How can an antibody grip a surface where acidic side chains sit among greasy ones? Carboxylates are costly to strip of water unless they find polar partners, while hydrophobic groups favour burial. This is the problem posed by a largely helical site on the acyl carrier protein AcpXL from Pseudomonas.

Target: MSASVTEICIESEVIKLLSGYFSTIQRKISRHSRLVEDLNLDSVDVVEIIMIVDEAFNVELPSHEVEAWRSVVDIIHSVEAARGA

Starting antibody Fv: VH: EVQLQESGPSLVKPSQTLSLTCSVTGDSVTRRARSWIRKFPGNKLEYMGYILPDGRINYHPSLKSRISITRDTSKNQYYLQLNSVTTEDTATYYCASGIETVWGAGTTVTVSS VL: DIVLTQSPATLSVTPGDSVSLSCRASQSVNTRLHWYQQKSHESPRLLIKYASTLESGIPSRFSGSGSGTDFTLSINSVETEDFGMYFCQQVRTPNRTFGGGTKLEIK

Backbone model:
């Protein structure tokens, strides 16, 4: 698998944002971290994470993609798609 | 159960600084986005600004030169400071969280000489 | 700033009526719009997030629809506890602007 420098930067920035957001969790966040099972994501978290990500990347994440999020990699992919559009 | 409670003066003189405290119980002040919203006489709501769990802040542009939102994790509180108030700042002030799933009861502040 | 215009300003109804409240944005907010209820002497309560998603604990007689600039909050069979103020809020921009409100009152 190859990744561009842009994709690596997006992944690392998303993980950084989520690590700051979930700072009380004593667990390293990775692209494979499951949002509900590993991070205890709830519906308020979804709203707050959308706001953080939209602002940080100057994007507007589509609500239908957000509803399908299951792991951190899904968030990364949503940001990549929104930046590439 | 998460609860928010505003505290501070009910009367402030023009040109002074309005300082309000929101006490958070039931979670850590860093768990959620924390905001201040005010309701003017006449039922007009204004979103004043917020601080996110990771510390990012946004202020309403009309207030940016005189507003400050901060928090203190050791006291589990967050704060509103509004400088150089005028009678137009008379309002009921709410602290709110979770964008905006939880609200305090509100505190009415009158700016009058 | 995005201006939200709510109409009507006041809506007088009998319990059991079904009603629709309008919110119109001065520019597109996509689906980034929330609805709040504020009863007399109470704090606002979130009803609908992102135009159409019902907040947990809110009765199913409430629903939201719309996208872009035109949004509707619907209440199927108004109950006596529903009277009060209703506000829309755009959440597309960080300013998170509120509409001027609609007062729902008993006829």
């Amino acid at each position: 698998m190859s990744a561009s420098v842009t994709e690596i930067c997006i992944e690392s920035e998303v993980i950084k944002l989520l690590s700051g957001y979930f700072s009380t969790i004593q667990r390293k966040i990775s692209r494979h971290s499951r949002l509900v099972e590993d991070l205890n994501l709830d519906s308020v978290d979804v709203v707050e994470i959308i706001m953080i990500v939209d602002e940080a990347f100057n994007v507007e994440l589509p609500s239908h993609e957000v509803e399908a999020w299951r792991s951190v990699v899904d968030i990364i992919h949503s940001v990549e798609a929104a930046r590439g559009a | 159960e998460v609860q928010l409670q505003e505290s501070g003066p009910s009367l402030v003189k023009p040109s002074q600084t309005l300082s309000l405290t929101c006490s958070v119980t039931g979670d850590s002040v860093t768990r959620r986005a924390r905001s201040w919203i005010r309701k003017f006489p006449g039922n007009k709501l204004e979103y004043m600004g917020y601080i996110l769990p990771d510390g990012r802040i946004n202020y309403h542009p009309s207030l940016k030169s005189r507003i400050s939102i901060t928090r203190d994790t050791s006291k589990n509180q967050y704060y509103l400071q509004l400088n150089s108030v005028t009678t137009e700042d008379t309002a009921t002030y709410y602290c709110a969280s979770g964008i905006e799933t939880v609200w305090g009861a509100g505190t009415t502040v009158t700016v009058s000489s | 700033d995005i201006v939200l215009t709510q109409s009507p300003a006041t809506l007088s109804v009998t319990p059991g009526d079904s009603v629709s409240l309008s919110c119109r944005a001065s520019q597109s907010v996509n689906t980034r719009l929330h609805w709040y209820q504020q009863k007399s002497h109470e704090s606002p309560r979130l009803l609908i997030k992102y135009a159409s998603t019902l907040e947990s604990g809110i009765p199913s007689r409430f629903s939201g629809s719309g996208s872009g600039t035109d949004f509707t909050l619907s209440i199927n069979s108004v109950e006596t506890e529903d009277f009060g103020m209703y506000f829309c809020q755009q959440v597309r921009t960080p300013n998170r602007t509120f509409g001027g409100g609609t007062k729902l009152e008993i006829k």

Binder residues are marked HC (heavy chain) or LC (light chain), and unmarked residues belong to the target. Numbering runs sequentially along each chain. Every structure and effect on binding here is a computational prediction, not a measurement. Each variant is compared with the parent sequence, the best design up to that point.

Q: LC Asn30 hydrogen-bonds to Glu60, and LC Arg92 forms a salt bridge with it. Is histidine in place of LC Asn30, with tyrosine in place of LC Arg92, expected to increase affinity?

A: No, a decrease is expected. Histidine keeps the hydrogen bond, but tyrosine finds no lasting contact. The lost charge pairing may be responsible, though neither mutation is tested alone.

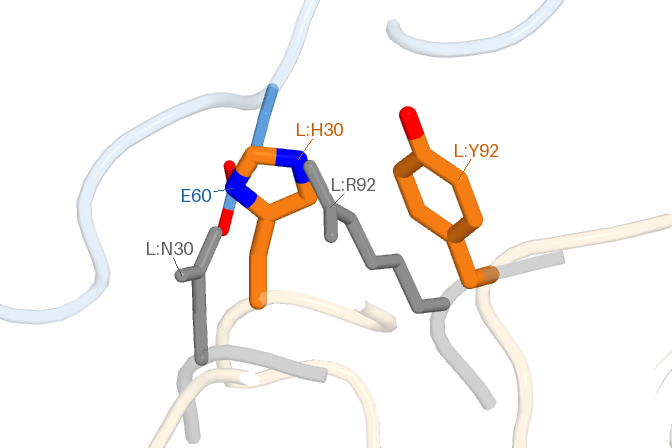
LC His30 and LC Tyr92 near Glu60, with old side chains gray, new ones orange and target residues blue. Dashes in these pictures mark polar contacts in a single prediction; the text follows the consensus of the predictions, so the two can differ.

Q: HC Ile99, in CDR-H3, rests against Val47, Glu48 and Met51. Should leucine in place of HC Ile99 be considered a gain-of-binding variant?

A: Yes, it is predicted to gain binding and joins the parent sequence. Leucine touches the same residues, so the contacts do not explain the gain. Branching farther from the backbone may simply fit better.

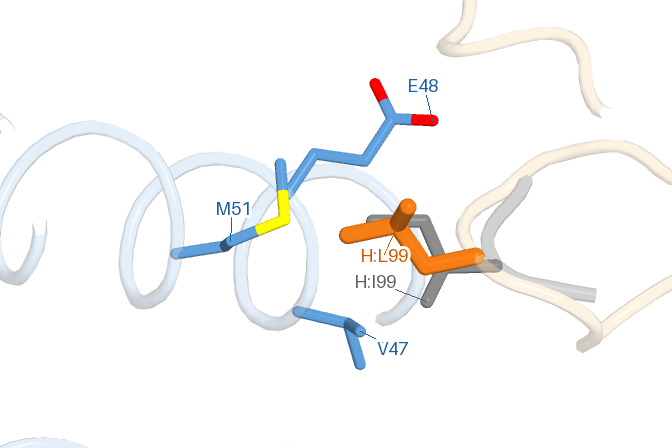
Leucine in place of HC Ile99, with Val47, Glu48 and Met51.

Q: HC Tyr50 lies against Met51, and LC Pro94, in CDR-L3, grazes Glu55. How would phenylalanine in place of HC Tyr50, with leucine in place of LC Pro94, affect the bound state?

A: The modelled bound state is stabilised, and both mutations are kept. Phenylalanine stays on Met51, while leucine reaches Met51 and Glu55. Fuller burial of the methionine plausibly helps, but the credit cannot be divided.

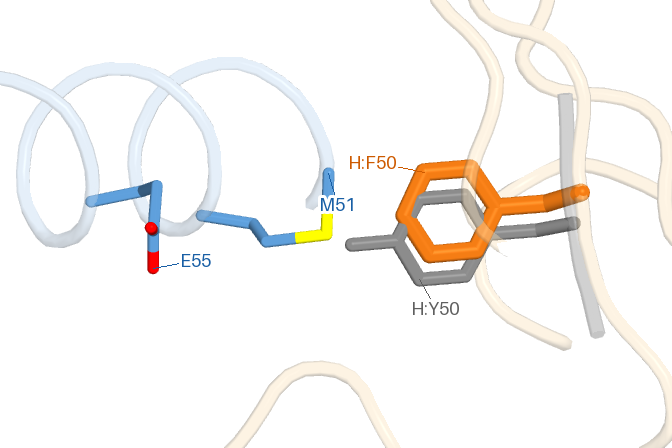
Phenylalanine in place of HC Tyr50, with Met51 and Glu55.

Q: HC Leu52, in CDR-H2, touches Met51 and Ile52, while HC Leu99 now touches Glu48 and Met51. Is phenylalanine in place of HC Leu52, with isoleucine in place of HC Leu99, deleterious to binding?

A: Yes, it is predicted to be deleterious. Both keep their partners and isoleucine adds Val47, but HC Phe50 leaves Met51 and HC Thr101 leaves Val44. The new shapes may disturb neighbouring packing.

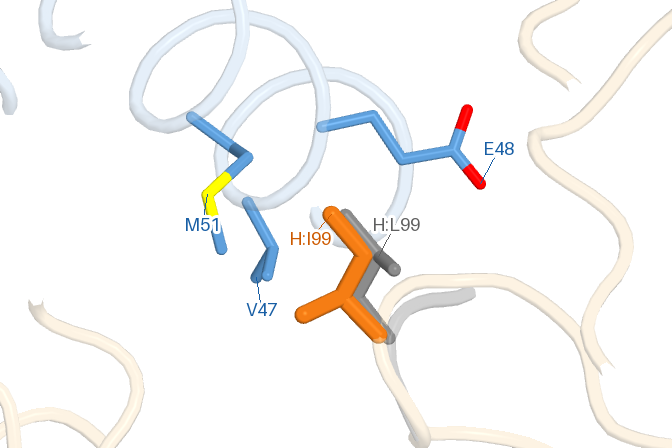
Isoleucine in place of HC Leu99, with Val47, Glu48 and Met51.

Q: HC Leu99 covers Glu48 and Met51, and HC Thr101 meets Val44. Will histidine in place of HC Leu99, with asparagine in place of HC Thr101, let the binder engage more strongly?

A: No, the prediction is for much weaker engagement, with no reliable placement of the binder. More polar side chains probably suit this hydrophobic stretch poorly.

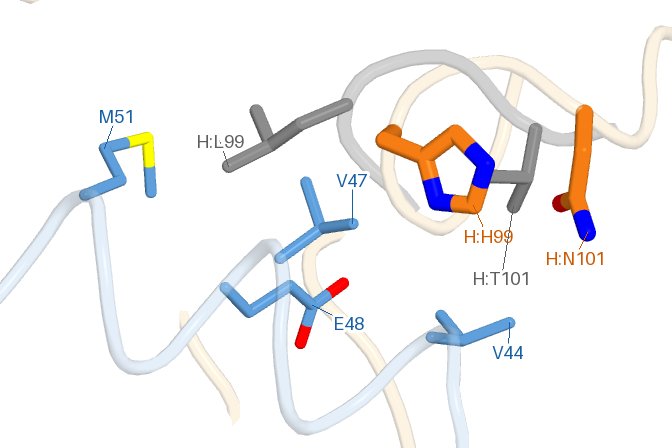
HC His99 and HC Asn101, with Val44, Val47, Glu48 and Met51.

Q: HC Leu52 contacts Met51 and Ile52, and LC Tyr50, in CDR-L2, contacts Ile50. Is phenylalanine in place of HC Leu52, with methionine in place of LC Tyr50, expected to increase affinity?

A: No, essentially no change is expected, and the parent sequence stands. Phenylalanine keeps leucine's partners and methionine spans Val47 and Ile50, but HC Phe50 loses Met51. Gains and losses may cancel.

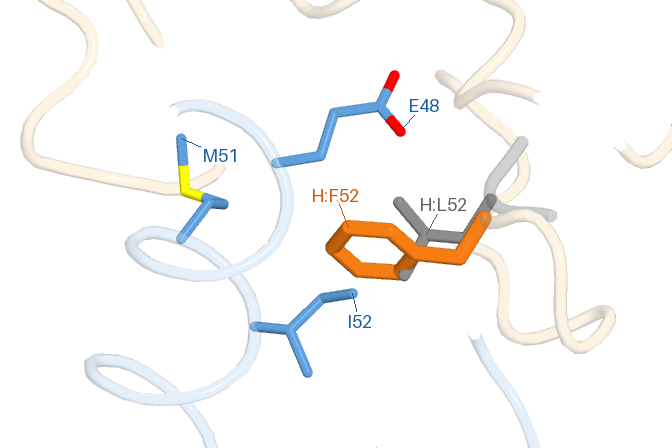
Phenylalanine in place of HC Leu52, with Glu48, Met51 and Ile52.

Q: HC Leu52 sits on Met51 and Ile52, while LC Thr31, in CDR-L1, hydrogen-bonds to Glu60. Should glycine in place of HC Leu52, with leucine in place of LC Thr31, count as a gain-of-binding variant?

A: No, a large loss is predicted, and no trustworthy complex emerges. Glycine may loosen its loop, and leucine lacks threonine's hydroxyl. Either could be responsible.

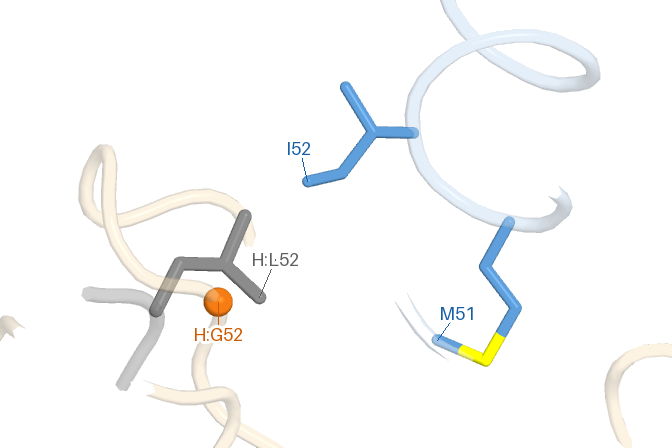
Glycine in place of HC Leu52, with Met51 and Ile52.

Q: HC Leu99 touches Glu48 and Met51, and LC Thr31 bonds to Glu60. What does isoleucine in place of HC Leu99, with aspartate in place of LC Thr31, do to the bound state?

A: The computed bound state is destabilised. Isoleucine adds Val47, and aspartate hydrogen-bonds to Ser63 but brings a negative charge close to Glu60. Repulsion may contribute, as may the return to isoleucine.

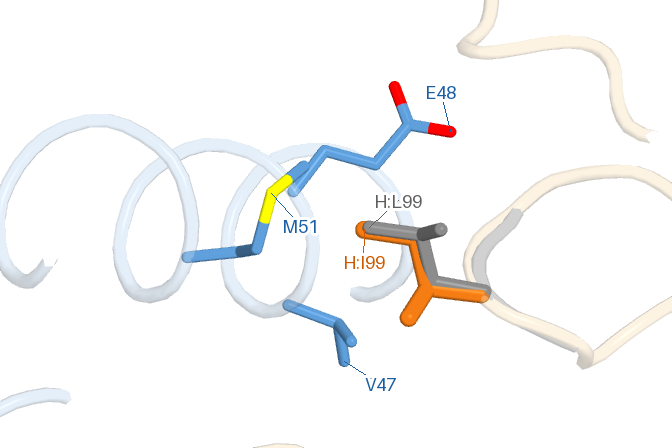
Isoleucine in place of HC Leu99, beside Val47, Glu48 and Met51.

Q: Is isoleucine in place of HC Leu99, the neighbour of Glu48 and Met51, deleterious on its own?

A: Yes, severely so in the prediction. Isoleucine reaches Val47 too, but the binder shifts, HC Leu52 leaves Met51, and LC Arg32 no longer lies against Glu60. Shape appears to matter here, though the contacts do not explain why isoleucine fares worse alone than in the paired variants.

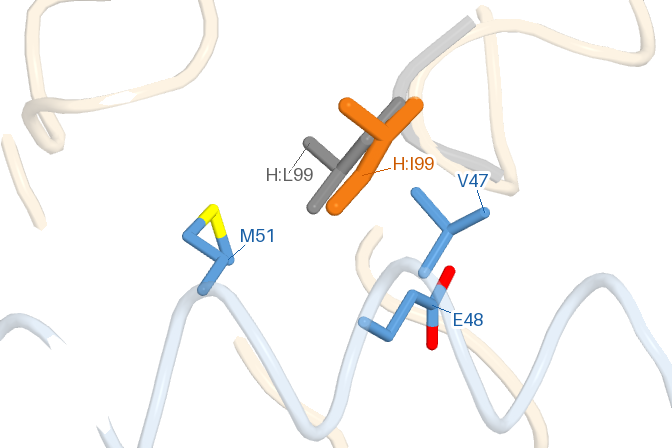
Isoleucine alone in place of HC Leu99, with Val47, Glu48 and Met51.

Q: Will aspartate in place of HC Leu52, which touches Met51 and Ile52, let the binder engage more strongly?

A: No, far weaker engagement is predicted, without a dependable binding position. A carboxylate is probably costly beside hydrophobic residues on an already acidic surface.

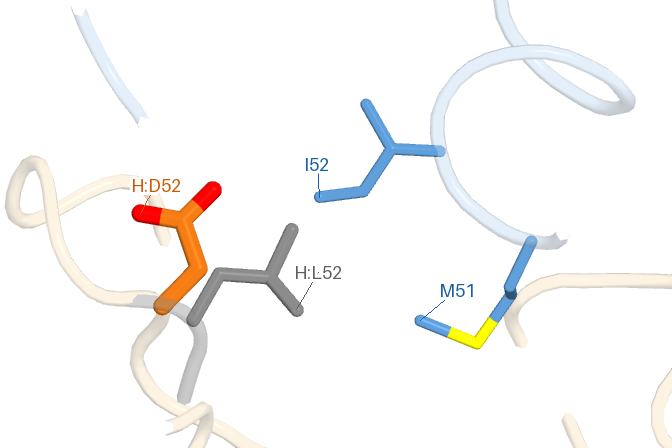
Aspartate in place of HC Leu52, with Met51 and Ile52.

Q: In CDR-H1, HC Arg31 forms salt bridges with Asp42 and Asp45, and HC Ala33 touches Glu48 and bonds to it through the backbone. Is lysine in place of HC Arg31, with glutamate in place of HC Ala33, expected to increase affinity?

A: No, a large decrease is expected, and the binder's placement becomes uncertain. Lysine keeps the positive charge, so repulsion between the new glutamate and Glu48 is the likelier, though untested, cause.

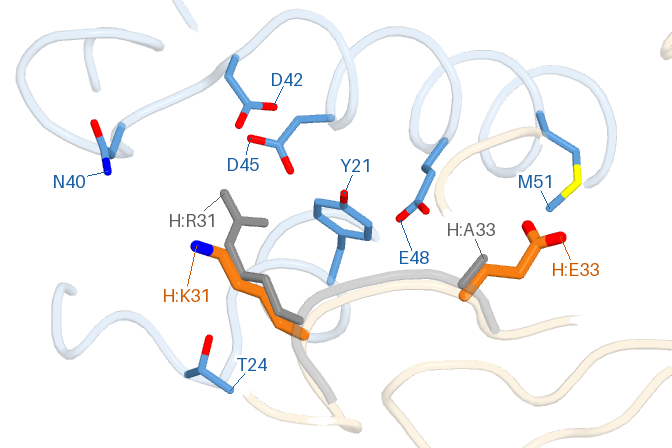
HC Lys31 and HC Glu33 laid onto the parent's pose, with target residues including Asp42, Asp45 and Glu48.

Q: HC Ala33 adjoins Glu48, and HC Phe50 touches Met51. Should isoleucine in place of HC Ala33, with leucine in place of HC Phe50, be considered a gain-of-binding variant?

A: Yes, it gains predicted binding, and both mutations enter the parent sequence. Isoleucine keeps the backbone bond to Glu48 and reaches Ile52, while leucine has no persistent target contact. HC Leu99 and HC Thr101 now meet Val47, and HC Leu52 leaves Met51. The pair may work by repacking the hydrophobic centre.

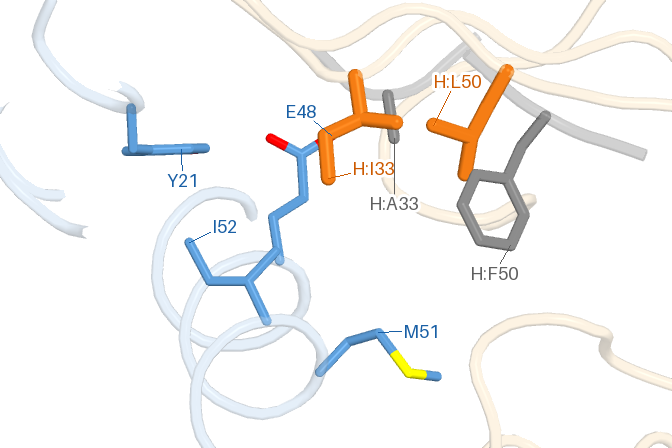
HC Ile33 and HC Leu50, with Tyr21, Glu48, Met51 and Ile52.

Q: LC Arg92 now hydrogen-bonds to the Val59 backbone. LC Leu94 touches Met51 and Glu55, bonding to the latter through its own backbone. How would isoleucine in place of LC Arg92, with proline in place of LC Leu94, affect the bound state?

A: The modelled bound state is greatly destabilised. Isoleucine only brushes Asn58, proline loses touch, and the binder shifts, parting HC Arg31 and HC Arg32 from Asp42. Isoleucine's side chain cannot hydrogen-bond and proline has no backbone NH, so both may contribute.

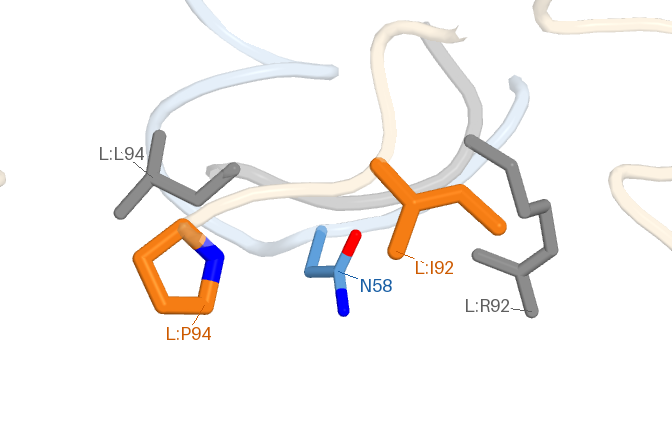
LC Ile92 and LC Pro94 near Asn58, with the old binder laid onto the new pose.

Q: Is lysine in place of LC Leu94, which lies against Met51 and Glu55, deleterious to binding?

A: Yes, the predicted harm is large. Lysine meets Asn58 instead of pairing with Glu55, and the binder again shifts and loses its salt bridges to Asp42. Hydrophobic cover for Met51 seems more valuable here than a complementary charge.

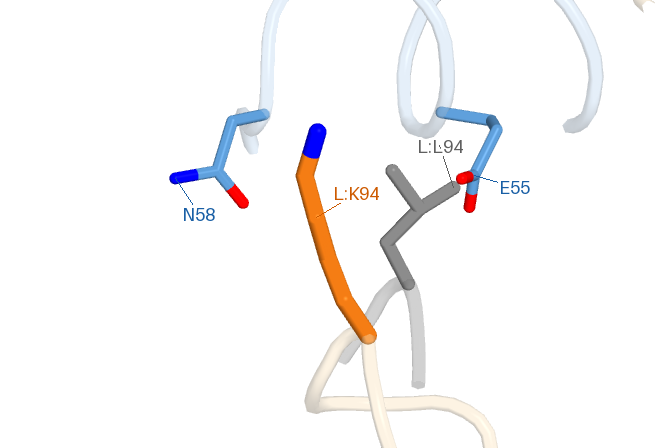
Lysine in place of LC Leu94 near Glu55 and Asn58, with the old binder laid onto the new pose.

Q: HC Leu52 now only skims Ile52. Will serine in place of HC Leu52 let the binder engage more strongly?

A: No, about as strongly in the prediction, so leucine stays. Serine makes no stable target contact. With HC Ile33 covering Ile52, a small neutral side chain may be tolerable, whereas glycine and aspartate were tried when this position made fuller contact.

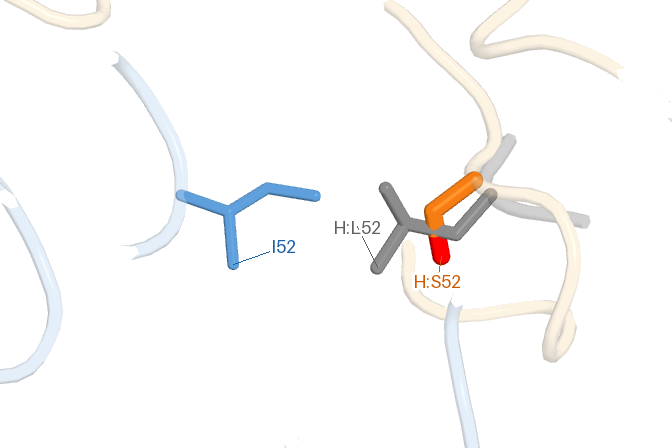
Serine in place of HC Leu52, with Ile52.

Q: HC Leu99 now spans Val47, Glu48 and Met51. Is glutamate in place of HC Leu99 expected to increase affinity?

A: No, a steep decrease is expected. Glutamate retains only Val47, and the backbone bond from HC Gly98 to Glu48 disappears. It probably both repels Glu48 and uncovers Met51.

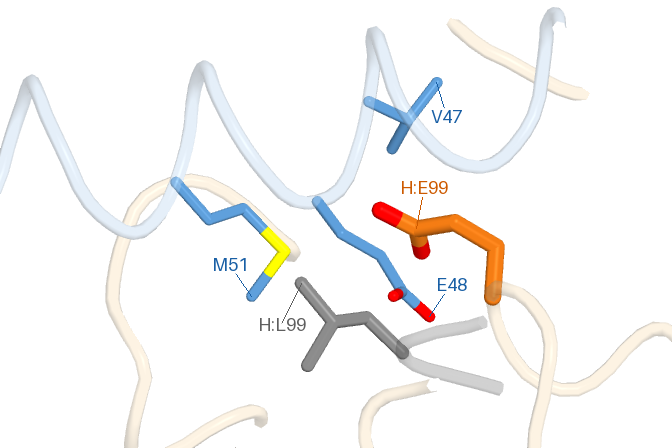
Glutamate in place of HC Leu99, with Val47, Glu48 and Met51.

Q: HC Arg31 pairs with Asp42 and Asp45 and hydrogen-bonds to the Asn40 backbone. Should glycine in place of HC Arg31 count as a gain-of-binding variant?

A: No, it is predicted to lose binding. Glycine makes only glancing contact with Tyr21 and Asp45, suggesting that arginine's charge and reach are useful here.

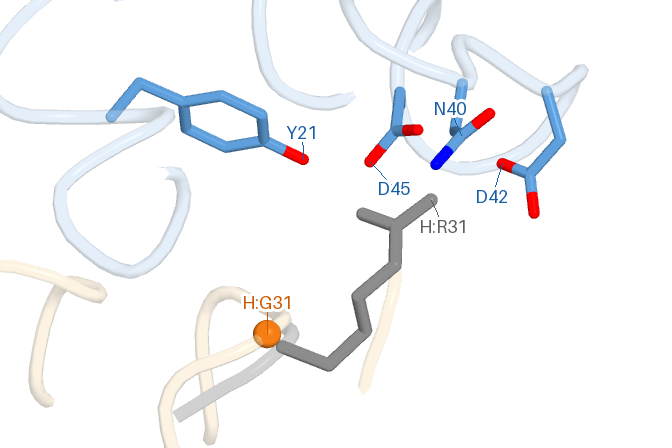
Glycine in place of HC Arg31, with Tyr21, Asn40, Asp42 and Asp45.

Q: HC Gly98 bonds to Glu48 through its backbone, and LC Thr31 hydrogen-bonds to Glu60. What is the impact on the bound state of aspartate in place of HC Gly98, with histidine in place of LC Thr31?

A: The computed bound state is destabilised. Aspartate just grazes Val44 and Glu48, histidine finds no lasting partner, and HC Leu99 slips from Glu48 and Met51 towards Val44. Lost hydrogen bonds and displaced packing may both matter.

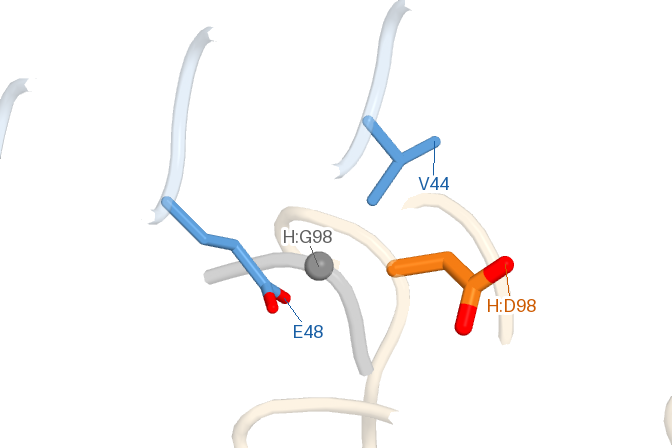
Aspartate in place of HC Gly98, with Val44 and Glu48.

The best design carries HC Ile33, HC Leu50, HC Leu99 and LC Leu94. It is predicted to bind far better than the starting antibody, with a confidently modelled interface.

Final sequence: VH: EVQLQESGPSLVKPSQTLSLTCSVTGDSVTRRIRSWIRKFPGNKLEYMGLILPDGRINYHPSLKSRISITRDTSKNQYYLQLNSVTTEDTATYYCASGLETVWGAGTTVTVSS VL: DIVLTQSPATLSVTPGDSVSLSCRASQSVNTRLHWYQQKSHESPRLLIKYASTLESGIPSRFSGSGSGTDFTLSINSVETEDFGMYFCQQVRTLNRTFGGGTKLEIK

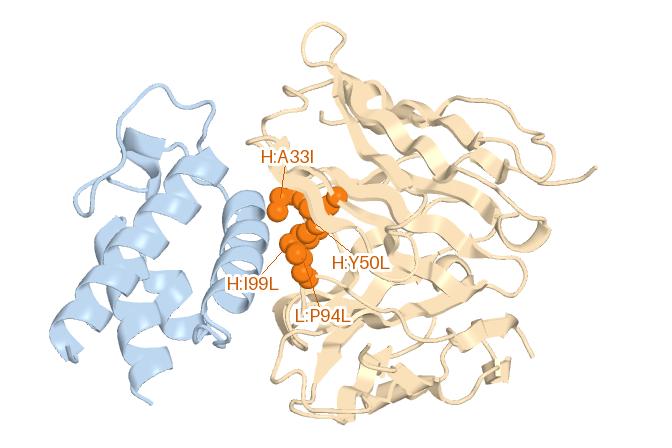
The final complex, with the target pale blue, the binder pale orange and side chains that differ from the start as orange spheres.

The predictions favour an aliphatic centre over Val47, Met51 and Ile52. Leucine suits HC 99, even over isoleucine, and also LC 94. Isoleucine at HC 33 is favoured together with leucine at HC 50, and in that setting HC 52 tolerates serine.

Around this centre, the favoured design meets acids with arginines and hydrogen bonds. HC Arg31 and HC Arg32 pair with Asp42 and Asp45, and LC Arg32 with Asp54 and Glu60, although neither Arg32 is tested by mutation. LC Asn30 and LC Thr31 bond to Glu60, LC Arg92 to the Val59 backbone, and the backbones of HC Ile33 and HC Gly98 to Glu48.

The predictions disfavour carboxylates at HC 52 and HC 99, lysine at LC 94, and removal of HC Arg31. On the weaker evidence of paired mutations, they also argue against replacing LC Arg92 or adding acids at HC 33, HC 98 or LC 31.